We start with a 78-residue minibinder, a small helical protein set against an RNA 2',3'-cyclic phosphodiesterase from Janthinobacterium.

The target sequence: MSPDTHCPRLFYALWPDAATRAALAAWQARLQGKPVRVDKLHLTLAFLGQRPASDLPALLAILAQLPARPMPLLFDHASHFTQLALAWAALAQPSPALLDLRAACMRSLAQQGLAPRFEHDRFTPHVTLARQAPPPASQDFAPIAWQADELVLVESLKSSGDYRIVASRKLT

The starting binder: MSKKKLTKKEKEREKKFNKELKKIKKDFEKAIKNGGTKQDFEDLYEQLVQAQFKYQPRESKKVKEFSQEIIKQIKKLE

The binder's second helix lies across the target's Phe81, Leu84, Leu86 and Trp88, with acidic side chains reaching Arg9 and Arg131. The following loop and third helix run past the target's Gln83, while the first helix meets its Arg122. Every structure and binding change we discuss is a computed prediction, not a measurement. Each variant is built on the best design so far, the template, and all mutations are in the binder.

Here we examine Y55A+K64E, and predicted binding is essentially unaffected. The binder's Tyr55 only grazes the target's Phe118, so alanine has little to give up. Position 64 rests against the target's Gln83 as either lysine or glutamate, which suggests that its charge matters little.

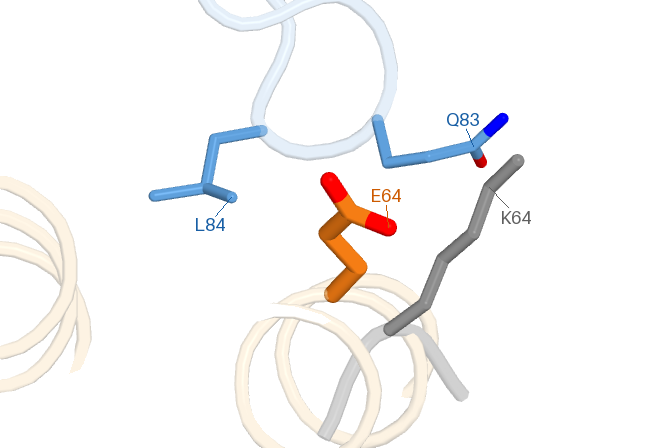
K64E near the target's Gln83 and Leu84, with the old side chain in gray, the new one in orange and target residues in blue. Only one of the repeated predictions is pictured each time, with dashes for its possible hydrogen bonds; the description keeps to bonds found in a majority of the models.

For Q52R+E78M, the computed verdict is strongly detrimental. Arginine at 52 still lies against the target's Phe81 and Leu84, but the glutamine's hydrogen bond to Gln83 is gone. Uncharged methionine at 78 cannot keep the salt bridge to the target's Lys34. Either loss could contribute.

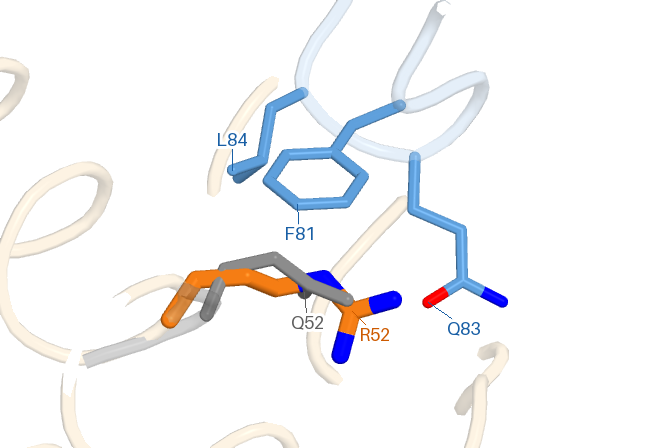
Q52R with the target's Phe81, Gln83 and Leu84.

The model says F53K+S60D greatly weakens the interface. In the template, the binder's Phe53 nestles among the target's Phe81, Leu86, Trp88, Thr124 and His126, and the backbone of Ser60 hydrogen-bonds to Gln83. The variant has no reliable pose, so we cannot read new contacts, but a charged lysine plausibly suits that largely hydrophobic pocket poorly.

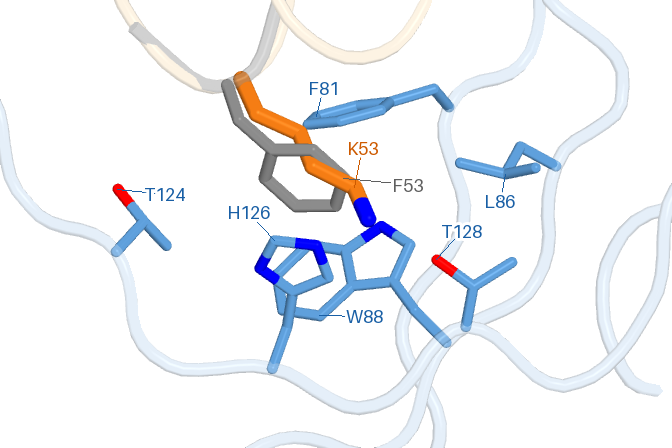
F53K, overlaid on the template's pose, among the target's Phe81, Leu86, Trp88 and His126.

Next, F53A+V63I+I71Y sharply lowers predicted affinity. Again the model cannot place the binder with confidence. Alanine would leave the Phe53 pocket mostly empty, a likely cause, although the other mutations also enlarge side chains that touch the target's Gln83 and Gln132.

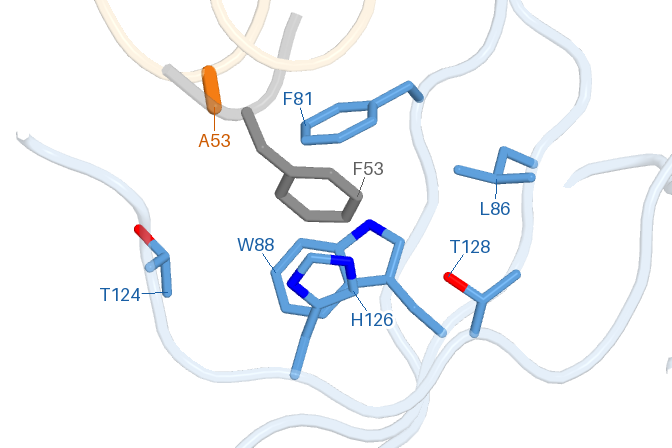
F53A with the target's Phe81, Leu86, Trp88 and His126.

K16F+Y45F makes predicted binding stronger. The binder's Lys16 has no lasting contact, whereas phenylalanine there settles against the target's His120. At 45, removing the hydroxyl costs a hydrogen bond to the backbone of the target's Leu84, and the ring now lies against Leu84 and Arg131 instead of Leu86 and Arg131. Added nonpolar contact may outweigh the lost bond, though we cannot separate the two mutations. This variant becomes the template.

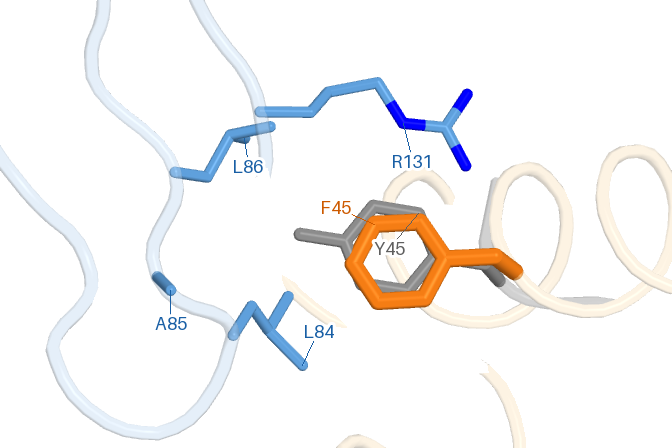
Y45F beside the target's Leu84, Leu86 and Arg131.

E12M+V49Y+Q50Y yields a binder expected to grip the target less firmly than the template does. Methionine at 12 gives up the glutamate's contact with the target's His120. Yet Tyr49 keeps touching the target's Leu86 and adds Leu84 and a hydrogen bond to His126, while Tyr50 stays on Phe47 and bonds to Tyr163. These contacts do not readily explain the decline.

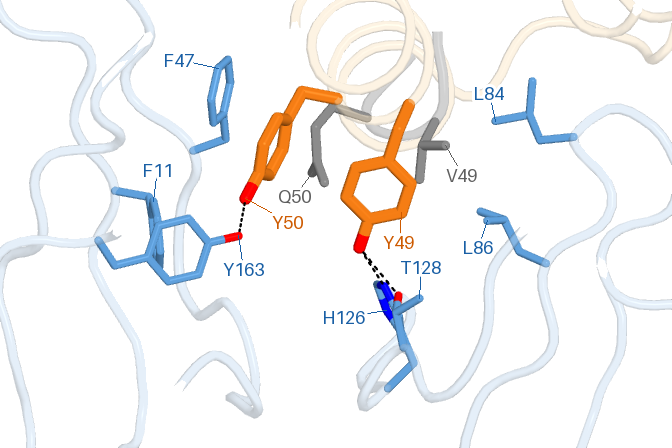
V49Y+Q50Y with the target's Phe47, Leu84, Leu86, His126 and Tyr163.

When we examine R13M+F45V+E46Q, predicted binding is diminished. Methionine at 13 still touches the target's His120, but loses the arginine's hydrogen bond to that backbone and its contact with Arg122. Valine at 45 loses Leu84 and scarcely reaches Arg131, so it may be too small. Position 46 only brushes Arg131, before and after.

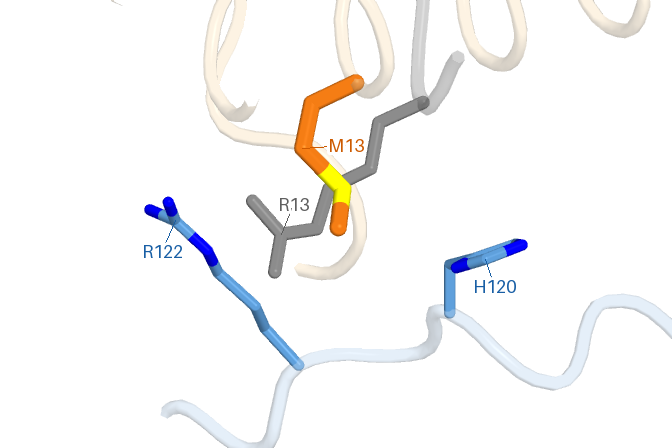
R13M near the target's His120 and Arg122.

The computed verdict on E59Q+S67L is severely detrimental. The binder's Ser67 hydrogen-bonds to the backbone of the target's Gln83; leucine keeps the contact with Leu84 but has no hydroxyl to offer. Position 59 drifts away from Gln83, and the backbone hydrogen bond between the binder's Lys54 and the target's Arg122 also disappears. A bulkier residue at 67 may be shifting the whole fit.

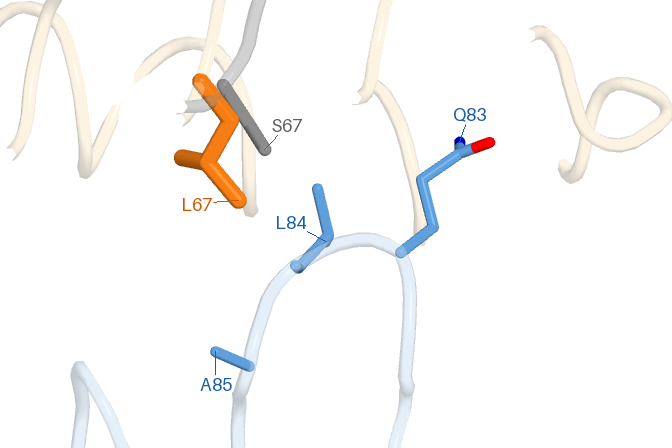
S67L against the target's Gln83 and Leu84.

According to the model, F53H+P57K weakens the interface. Histidine at 53 keeps a ring against the target's Phe81, Trp88 and His126, even hydrogen-bonding to the last, but no longer reaches Leu86. Lys57 gains a backbone hydrogen bond to the target's Gln83, which proline barely approaches. The drop is milder than in the variants with lysine or alanine at 53, perhaps because a polar ring partly substitutes for phenylalanine.

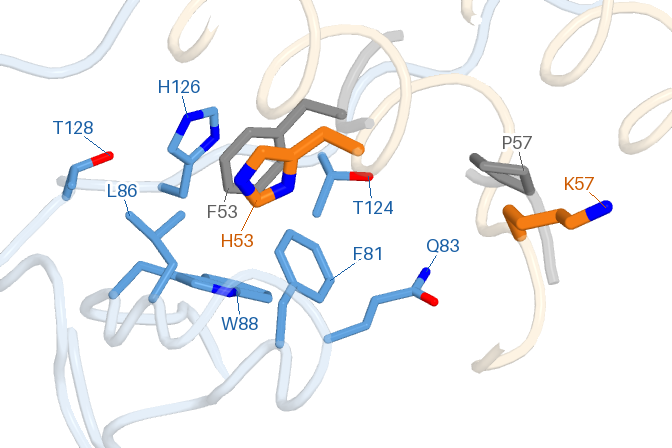
F53H+P57K with the target's Phe81, Gln83, Leu86, Trp88 and His126.

E12K+K38I+V49A leaves predicted affinity about where it is. The binder's position 12 touches the target's His120 with either charge, and position 38 stays out of the interface. Alanine at 49 largely surrenders the valine's contact with the target's Leu86, so that contact appears dispensable.

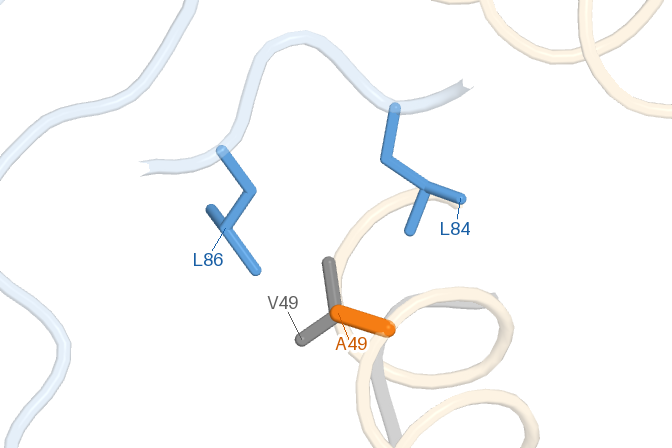
V49A near the target's Leu84 and Leu86.

L48V+F53N+E59M makes predicted binding much weaker. Asparagine at 53 holds on to the target's Thr124 but abandons the aromatic walls of the pocket. The shorter Val48 hardly reaches the target's Leu84, and Met59 loses Gln83. All three could matter, but the result fits a pocket that prefers a large hydrophobic ring.

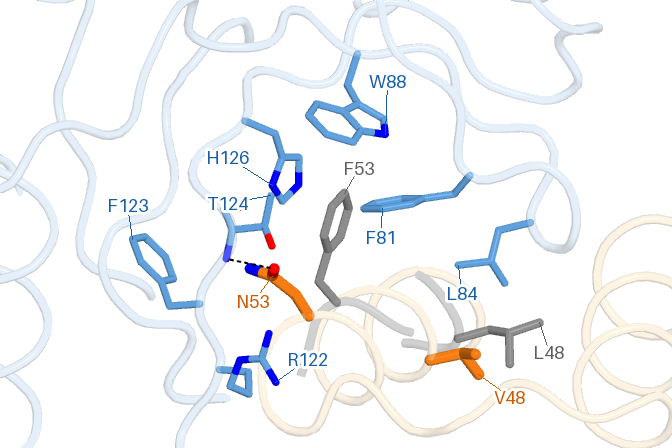
F53N+L48V with the target's Phe81, Leu84, Trp88, Thr124 and His126.

E42D+Q47D+K54A yields a binder modelled as gripping the target more firmly. Asp42 forms a salt bridge with the target's Arg131, which the longer glutamate only skims. Asp47 pairs with the target's Arg9, where glutamine has no steady partner. Alanine at 54 keeps the contact with Asp121 and the backbone hydrogen bond to Arg122, and now also touches Phe118. Nearby, the binder's Glu20 gains a salt bridge to the target's Arg117. Better charge pairing and a closer fit are both plausible reasons, and we carry all three mutations into the template.

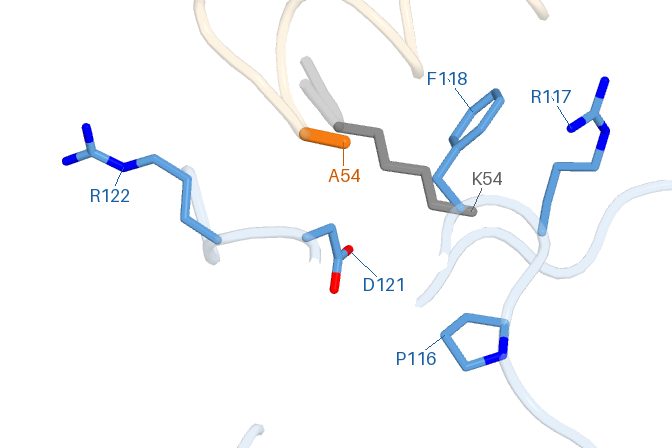
K54A with the target's Arg117, Phe118, Asp121 and Arg122.

Now we examine A51P+E59R+V63I, and predicted binding is greatly diminished. Proline at 51 still touches the target's Phe118, but it lacks the backbone NH that a helix needs. It may distort the next turn, where the binder's Ala54 loses Phe118, Asp121 and its hydrogen bond to Arg122. Arg59 also leaves the target's Gln83, and position 63 moves from Gln83 to Leu84, so proline need not be the only cause.

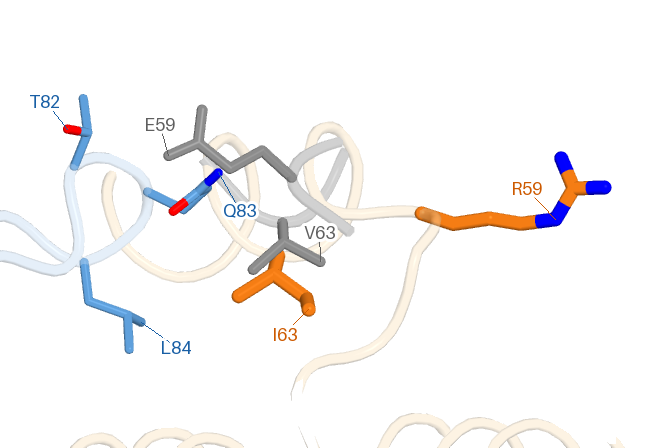
V63I+E59R near the target's Thr82, Gln83 and Leu84.

Q56N+K64E comes out as inconsequential for predicted binding. The shorter asparagine trades a hydrogen bond to the target's Thr124 for contact with Arg122, and position 64 again touches Gln83 with its charge reversed. The binder's Glu59 and Ser60 both lose their hold on Gln83, so those contacts do not seem essential in themselves.

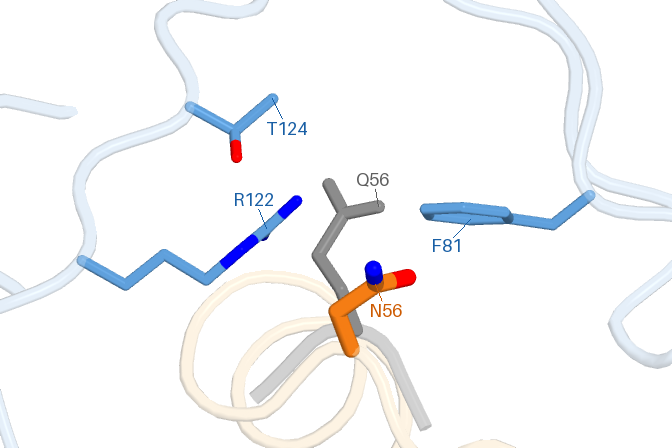
Q56N with the target's Phe81, Arg122 and Thr124.

The model says R13Y+R58Y leaves the interface about as strong as before. Tyrosine at 13 keeps the contact with the target's Arg122 and removes a close pairing of positive charges, with no evident benefit. Position 58 remains at the fringe, just brushing the target's Gln83.

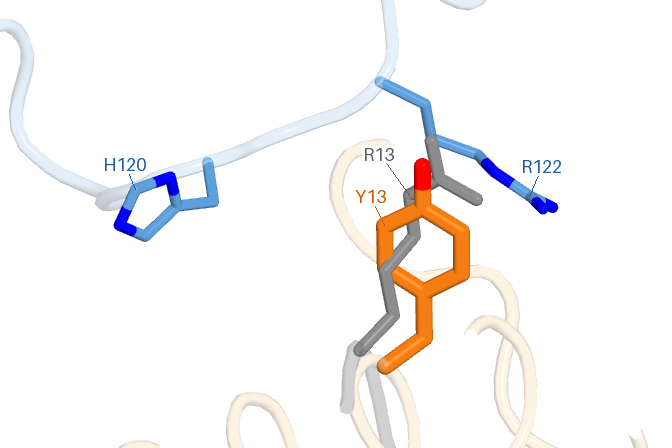
R13Y near the target's His120 and Arg122.

The best design overall therefore carries K16F+E42D+Y45F+Q47D+K54A. It is predicted to bind far better than the starting design, and its interface is modelled with confidence.

The final binder: MSKKKLTKKEKEREKFFNKELKKIKKDFEKAIKNGGTKQDFDDLFEDLVQAQFAYQPRESKKVKEFSQEIIKQIKKLE

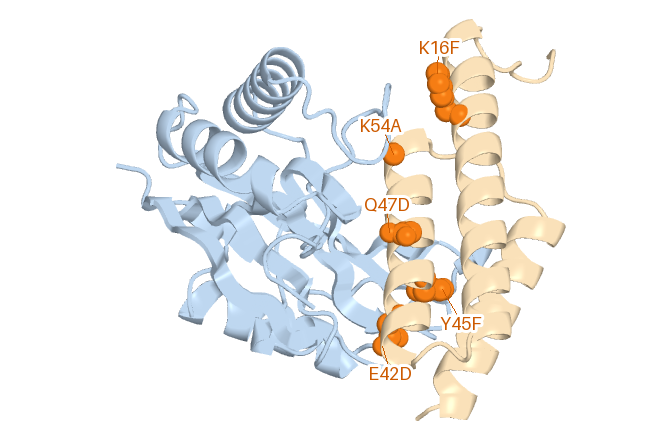
The final complex, with the target in pale blue, the binder in pale orange and side chains that differ from the start as orange spheres.

So what does this target want? The predictions most consistently favor phenylalanine at binder position 53, in the pocket lined by the target's Phe81, Leu86, Trp88 and His126. Every variant that replaces it fares worse, though each carries other mutations too. They also favor aromatic rings at 16 and 45, against the target's His120 and Leu84, and aspartates at 42 and 47, facing its Arg131 and Arg9. A small residue at 54 fits beside the target's Phe118 while keeping the backbone hydrogen bond to Arg122. These preferences come from groups of mutations, so their individual shares remain unknown.

More tentatively, the predictions favor keeping the binder's Gln52, Glu59 and Ser67 around the target's Gln83, and its Glu78 opposite Lys34. They tolerate either charge at 12 and 64, alanine at 49, and tyrosine at 13 and 58. They argue against proline within the second helix, paired tyrosines at 49 and 50, and, above all, a small or polar side chain at 53.